# Reading mutations in a minibinder for a bacterial methyltransferase

The target is a bacterial methyltransferase.

Target sequence: MKQIMKDTNVKLILADSFEFLEKLPEKSIDTIIADPPYFLINGGFSNSGGKQVSVNKDDWDKKSSEDAEIFYKNFIHLSKRCLKDNGTIWIFGTMHNIYTIGYLLKKDFKILNNITWQKSNPAPNLSKRMFTHSTETIIWAKKKVGHQLYNYQFMKHLNNDKQMKDVWTTPTIGSYEKAFGRHPTQKPLSVITRIIQASTDESSLILDPFVGSGTTAVAGKILNRKVIGIDNSREYLNITKTRIINIKKSKFGTIK

Starting binder: MARFPDNPDFLPEDIQEAMAEEYRENADRFTQEDHDQLYAGALLAARKGLSGSRFLEEFRESR

This is the structural model for those sequences.
Amino acid sequence: MKQIMKDTNVKLILADSFEFLEKLPEKSIDTIIADPPYFLINGGFSNSGGKQVSVNKDDWDKKSSEDAEIFYKNFIHLSKRCLKDNGTIWIFGTMHNIYTIGYLLKKDFKILNNITWQKSNPAPNLSKRMFTHSTETIIWAKKKVGHQLYNYQFMKHLNNDKQMKDVWTTPTIGSYEKAFGRHPTQKPLSVITRIIQASTDESSLILDPFVGSGTTAVAGKILNRKVIGIDNSREYLNITKTRIINIKKSKFGTIK
Amino acid sequence: MARFPDNPDFLPEDIQEAMAEEYRENADRFTQEDHDQLYAGALLAARKGLSGSRFLEEFRESR
């Protein structure tokens, strides 16, 4: 493990995510925000985005299914160990992996929400044989003990004094944000800031074990939250570090 | 964190329109770091109750 960055709020660590999670103290994390890799089943790779995990083509179907289930089961198990009793996890997925994740998650967690995130600029369906894929799923779940932090009055206030619902539409600016992203699966700041605003306060410790190009770390910096970002790519962590440094230089950088 | 505006799905509409203008005028030069600064500034401007035009003016002056 190597620390790539540490500032007041953000710590970036070059590590294998499972090795890091195994060494974390029990019940030490308030909130996990994770965009785990997904596994393509037959037919290779597409422009739909996402981290890909490839296996030998000769046994792709069978081995990739088994590897994916083992990966998510281990991730969920380690996440449960690391979370405080009142801790929560947010997991991103698509139709390719979310049903497996949801099935495994229900064994040890209570699912609070199945968020439907409607993307502002989905890739067209070039096959012309199905509907355009314009949504992703975000599962919000808690451990079966304790009660989660949910900023109910704040989120209601932000939603014109109405309870916020579980369909999230990316705002008009989201298409521009995707166009400038440095990672094909980079999540927009608007989605990640909402997650952080809903489920954390300034005393919360956030972990992103697959931080990638760093949107969770940037959102945490903007919102004055403590974040640990883990990735096994030095290149992505250097991108994240640059983003954090640049926020610190801005007159409008950090909201206190 | 009750300092953010009432429209949680979006920043205020005029601030979002100002951001979109900045993106369009700088699309071929805009970087991820520029977007991060613009978004952070937009959140602060919304908290201060700035109009979209005032936000954009101050953002451009801060660059």
């Amino acid at each position: 493990m190597k620390q790539i960055m540490k500032d007041t709020n953000v710590k970036l660590i070059l590590a294998d995510s499972f090795e890091f999670l195994e060494k974390l103290p029990e019940k030490s994390i308030d909130t996990i925000i994770a965009d785990p890799p997904y596994f393509l089943i037959n037919g290779g790779f597409s422009n739909s985005g996402g981290k890909q995990v490839s296996v030998n083509k000769d046994d792709w179907d069978k081995k990739s299914s088994e590897d994916a289930e083992i990966f998510y089961k281990n991730f969920i198990h380690l996440s449960k160990r690391c979370l405080k009793d009142n801790g929560t996890i947010w997991i991103f997925g698509t139709m390719h992996n979310i049903y497996t994740i949801g099935y495994l998650l229900k064994k040890d967690f209570k699912i609070l929400n199945n968020i439907t995130w409607q993307k502002s600029n989905p890739a067209p369906n070039l096959s012309k044989r199905m509907f355009t894929h314009s949504t992703e799923t975000i599962i919000w779940a808690k451990k079966k003990v304790g009660h989660q932090l949910y900023n109910y009055q704040f989120m209601k206030h932000l939603n014109n004094d109405k309870q916020m619902k579980d369909v999230w539409t990316t705002p008009t600016i989201g298409s521009y944000e995707k166009a400038f992203g440095r990672h094909p699966t980079q999540k927009p700041l608007s989605v990640i800031t909402r997650i952080i605003q809903a489920s954390t306060d300034e005393s919360s410790l956030i972990l992103d074990p697959f931080v990638g190009s760093g949107t969770t770390a940037v959102a945490g910096k903007i919102l004055n939250r403590k974040v640990i970002g883990i990735d096994n790519s030095r290149e992505y962590l250097n991108i994240t570090k640059t983003r954090i440094i640049n926020i610190k230089k801005s007159k409008f950088g950090t909201i206190k | 964190m009750a300092r953010f505006p009432d429209n949680p799905d979006f920043l205020p509409e005029d601030i979002q329109e100002a951001m979109a203008e900045e993106y369009r005028e700088n699309a071929d030069r805009f970087t991820q770091e520029d977007h991060d600064q613009l978004y952070a500034g937009a959140l602060l401007a919304a908290r201060k109750g700035l109009s979209g035009s005032r936000f954009l003016e101050e953002f451009r002056e801060s660059r």

All structures and binding changes here are computed predictions, not laboratory measurements.

## P8->M + Q16->A

In the starting binder, our first working design, loop residue P8 grazes target R194, and Q16 in helix 1 brushes target P171 and I173. Claim: this variant binds better. Agree or disagree?

Prediction: Agree, it is expected to bind far better, and it becomes the working design. The binder repositions, with M8 against target W168, T169, S190, V191 and R194, while A16 makes no lasting contact. Flexible methionine plausibly fills a patch proline cannot reach, though neither mutation is tested alone.

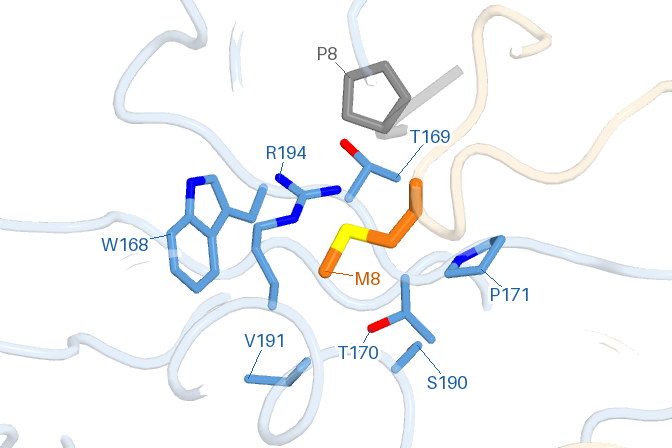
P8->M by target W168, V191 and R194, with the old side chain gray, the new one orange and target residues blue. Throughout, dashed lines are the polar contacts of just the one model drawn; some don't hold up in repeat predictions, and the text doesn't count them.

## E33->K + L44->K

In binder helix 2, E33 rests on target T242 and N246, and L44 on target G253, T254 and I255. Does this variant bind more tightly than the working design?

Prediction: No; modelled binding is much weaker. No reliable placement emerges. Lysine may suit leucine's nonpolar contacts poorly, but the charge reversal at 33 could also be responsible.

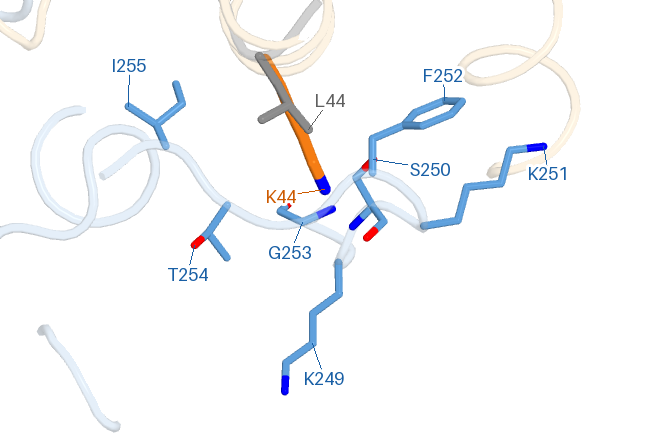
L44->K overlaid on the earlier pose, beside target F252 through I255.

## M8->K + H35->F

Binder M8 lies on the patch around target W168 and R194, while H35 in helix 2 skims target A179 and L189. How do these mutations change affinity?

Prediction: They probably lower it sharply. The binder's position becomes uncertain. Lysine could be repelled by target R194, but this pair cannot separate that from phenylalanine's effect.

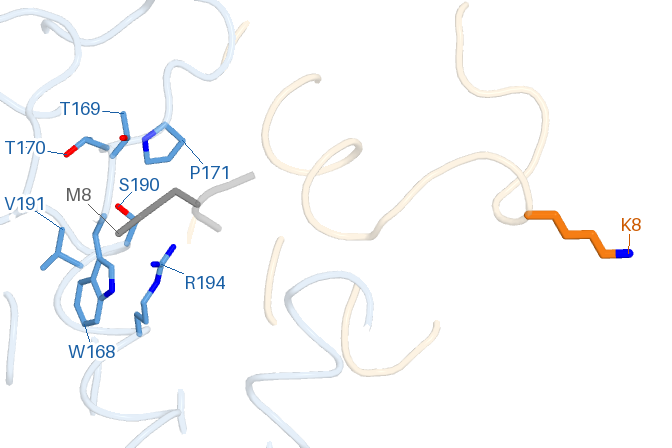
M8->K overlaid on the earlier pose, near target W168, V191 and R194.

## E25->Y + D36->L

Binder E25 in helix 1 has no stable partner; D36 in helix 2 touches target V218 and forms a salt bridge with target R243. If built, would this variant beat the working design?

Prediction: Probably not; it would fall far short. No dependable complex is found. Leucine cannot keep the salt bridge, a likely cost, although tyrosine may contribute.

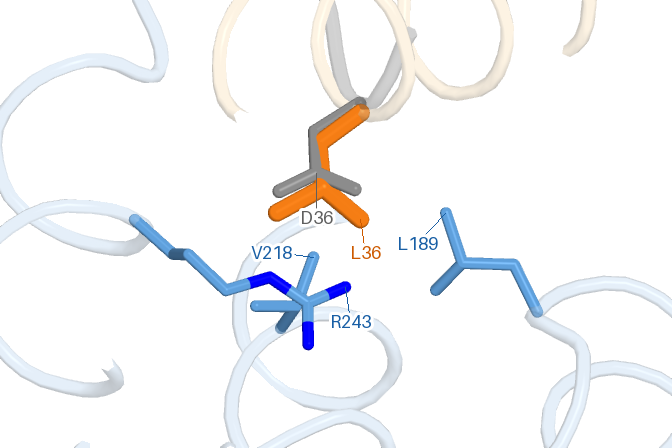
D36->L overlaid on the earlier pose, with target L189, V218 and R243.

## F10->A

Binder loop residue F10 lies against target L158, N159, M164 and R194. Is this variant likely to gain or lose affinity?

Prediction: Likely to lose it. A10 only grazes target L158 and R194, the binder shifts, and its L44 and R54 lose target T254 and F252, respectively. The cost may come from that rearrangement as much as from the missing ring.

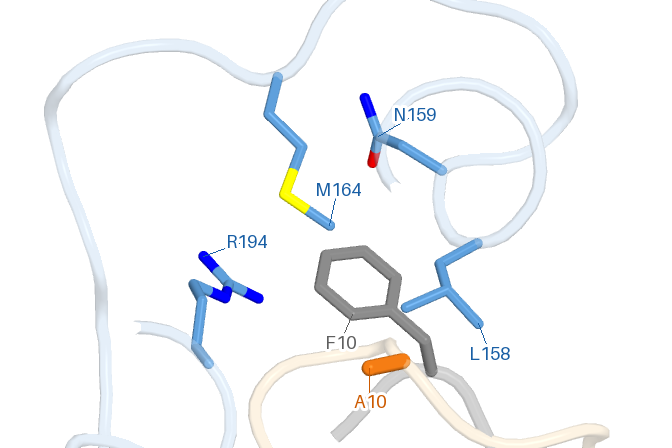
F10->A among target L158, N159, M164 and R194.

## R24->V

Binder R24, in helix 1, has no persistent contact with the target. Claim: valine here improves on the working design. Agree or disagree?

Prediction: Disagree; predicted binding is far worse, with no trustworthy pose. Contacts do not explain this, though valine's branched side chain may destabilize the helix.

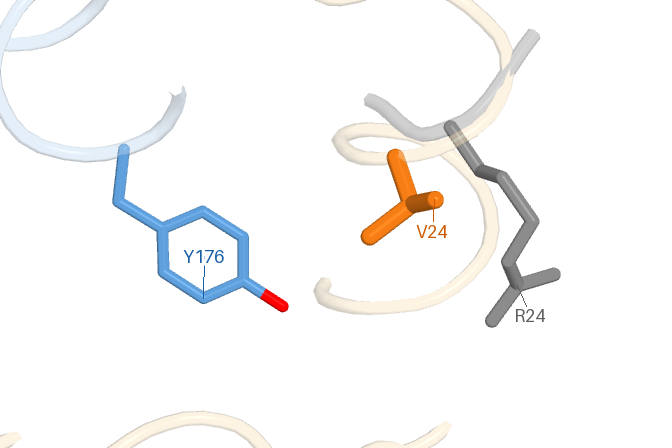
R24->V shown with target Y176.

## A20->W + R24->F

In binder helix 1, A20 lightly touches target I173, and R24 has no regular target partner. Does this variant hold the target more tightly than the working design?

Prediction: No; computed binding is much weaker. The binder cannot be placed with confidence. Tryptophan may crowd the interface, or losing R24 may matter, since the valine variant also suffers.

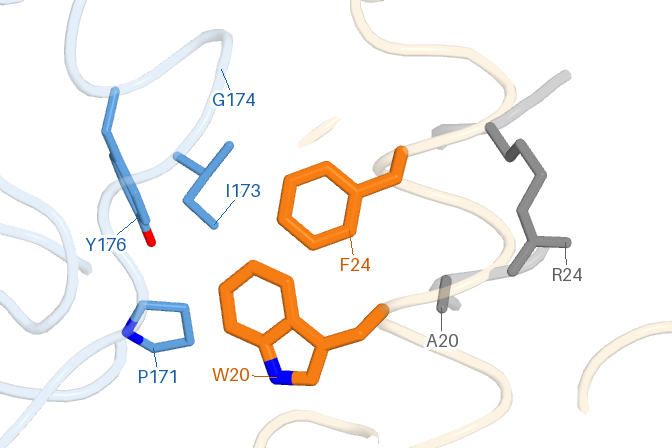
A20->W + R24->F near target P171, I173, G174 and Y176.

## H35->F

Binder H35 makes only glancing contact with target A179 and L189. How does phenylalanine alone change affinity?

Prediction: It probably lowers it greatly. No convincing pose remains, perhaps because this site near target E177 prefers a polar ring. This mutation could therefore account for the loss with M8->K + H35->F, leaving lysine's effect unknown.

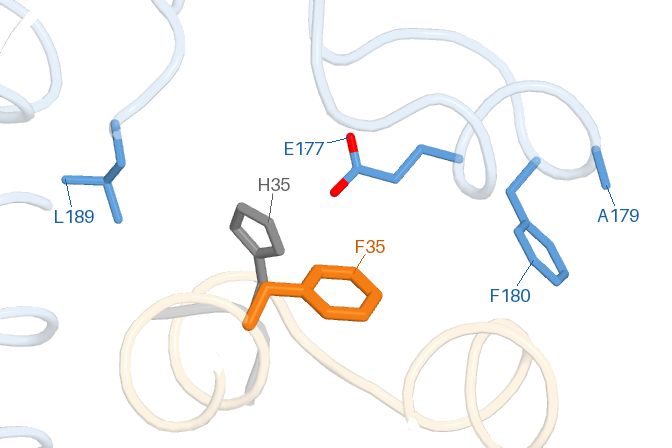
H35->F beside target E177, A179, F180 and L189.

## S62->Q

Binder S62, in helix 3, just reaches target K248. Assuming this variant were built, would it outdo the working design?

Prediction: Most likely, yes, and Q62 joins the working design. It lies against target K248, hydrogen-bonds to it through its own backbone, and bonds to the backbone of target K249. Glutamine's longer polar reach probably helps. Elsewhere, binder D9 gains contact with target S190.

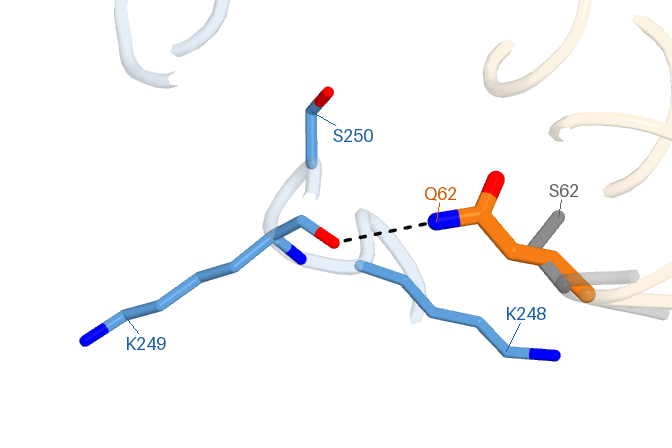
S62->Q alongside target K248, K249 and S250.

## M8->W + A20->V

Binder M8 now contacts target W168, P171, S190, V191 and R194, its backbone hydrogen-bonding to R194. Binder A20 brushes target I173. Should we expect this variant to gain or lose affinity?

Prediction: A large loss is likely. W8 meets target T170, P171 and S190 but lacks the R194 bond, while V20 presses on target I173 and Y176. The rigid ring may fit less well than methionine, or extra bulk at 20 may disturb helix 1.

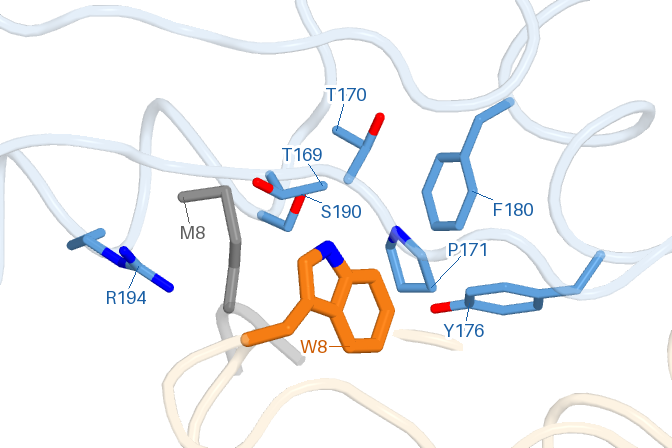
M8->W near target T170, P171, S190 and R194.

## R47->L + L50->F

Binder R47 in helix 2 hydrogen-bonds to the backbone of target K256, and binder loop residue L50 rests on target F252. Claim: this variant is the better binder. Agree or disagree?

Prediction: Disagree; it is expected to bind far worse. L47 touches target F154 and I255, and F50 stays on F252, but binder M8 loses target W168 and S190. The missing hydrogen bond or the larger ring could be responsible.

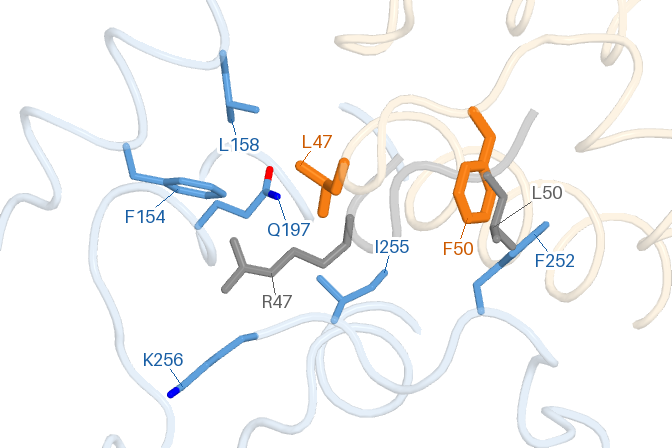
R47->L + L50->F with target F154, F252, I255 and K256.

## Q32->D

Binder Q32, in helix 2, hydrogen-bonds to target Q186 and leans on target R243. Does aspartate give tighter binding than the working design?

Prediction: No; modelled binding is far weaker, and no clear arrangement emerges. An acid near arginine looks attractive, but aspartate is shorter and lacks glutamine's hydrogen-bond donor, so it may fail to engage Q186.

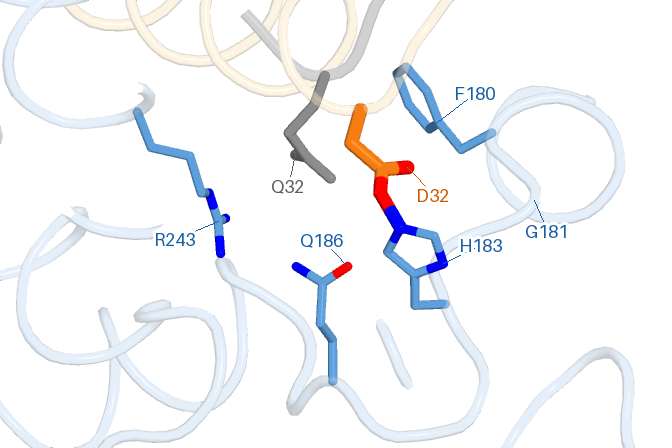
Q32->D among target F180, H183, Q186 and R243.

## F10->G + L50->V

In the binder's loops, F10 contacts target L158, N159, M164 and R194, and L50 contacts target F252. How does shrinking both change affinity?

Prediction: It probably raises it, and both mutations enter the working design. G10 only skims target L158, V50 keeps F252, and binder R47 gains a hydrogen bond to target Q197. Given the loss with alanine at 10, glycine may allow a different loop shape, or valine may supply the benefit; neither is isolated.

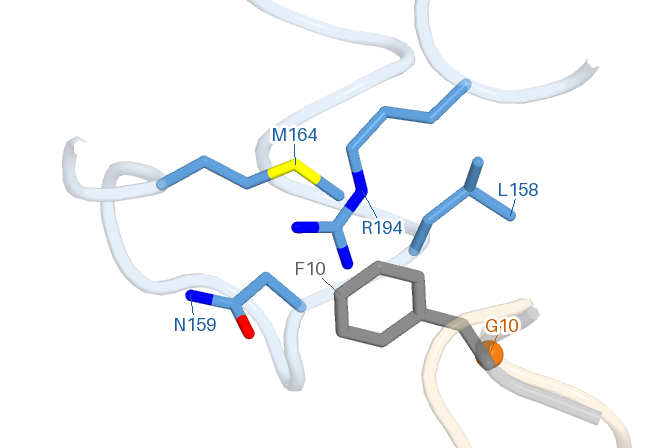
F10->G beside target L158, N159, M164 and R194.

## Y23->N + L44->M

Binder Y23 in helix 1 grazes target G174 and Y176, while binder L44 lies along target F252 through I255. Once built, would this variant beat the working design?

Prediction: Probably not; it would trail by a wide margin. N23 has no lasting contact, and M44 meets target I247, F252 and G253. The binder moves, and its M8 loses target W168, T170 and S190. Either mutation might upset how the helices sit.

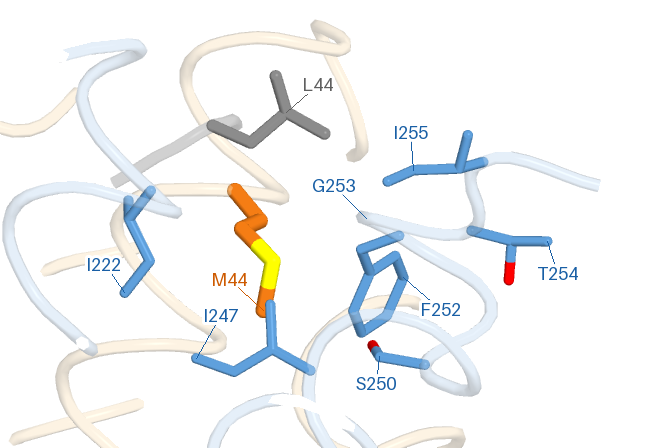
L44->M near target I247, F252, G253 and I255.

## E58->R

Binder E58, in helix 3, lies against target S250, K251 and F252, hydrogen-bonding to S250 and the K251 backbone. Is affinity likely to rise or fall with arginine?

Prediction: Likely to fall steeply. R58 still touches target K251 and F252, but both hydrogen bonds disappear and its positive charge sits close to K251. Together, these changes probably explain the loss.

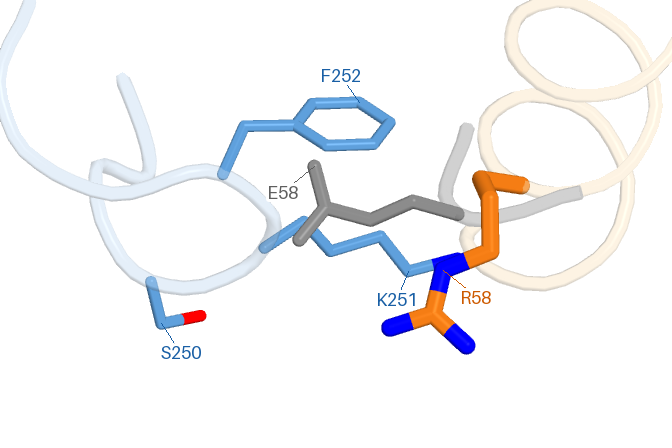
E58->R against target S250, K251 and F252.

## What this target wants

The best design carries P8->M + F10->G + Q16->A + L50->V + S62->Q and is predicted to bind far better than the start, with a confidently modelled interface.

Final binder: MARFPDNMDGLPEDIAEAMAEEYRENADRFTQEDHDQLYAGALLAARKGVSGSRFLEEFREQR

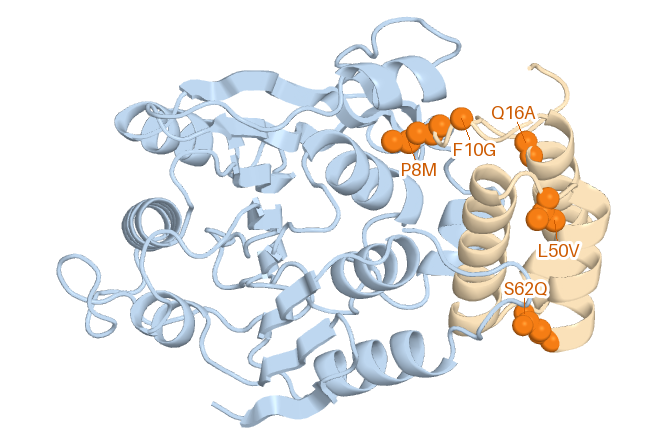
The final complex, with the target pale blue, the binder pale orange and side chains that differ from the start as orange spheres.

The predictions favor an interface built on binder helix 2. One end is polar, with glutamine at 32 for target Q186, aspartate at 36 for target R243, and histidine rather than phenylalanine at 35. Further along, binder Y39 meets target L189 and T193, and binder A40 and L43 cover target I222, though these three are never varied. Leucine at 44 fits along target F252 through I255, and arginine at 47 bonds to target Q197.

Around that helix, the favored binder offers flexible methionine at 8 to the target's W168 patch, and glutamate at 58 and glutamine at 62 as hydrogen-bond partners for target K248 through K251. Glycine at 10 and valine at 50 are supported only as a pair.

The predictions argue against positive charge at binder position 58, aspartate at 32, alanine at 10 and replacing R24, despite its lack of steady target contact. Lysine or tryptophan at 8, bulk at 20 and replacements at 36, 44 or 47 also appear in poorer variants, but always with a second mutation, so those warnings are less certain.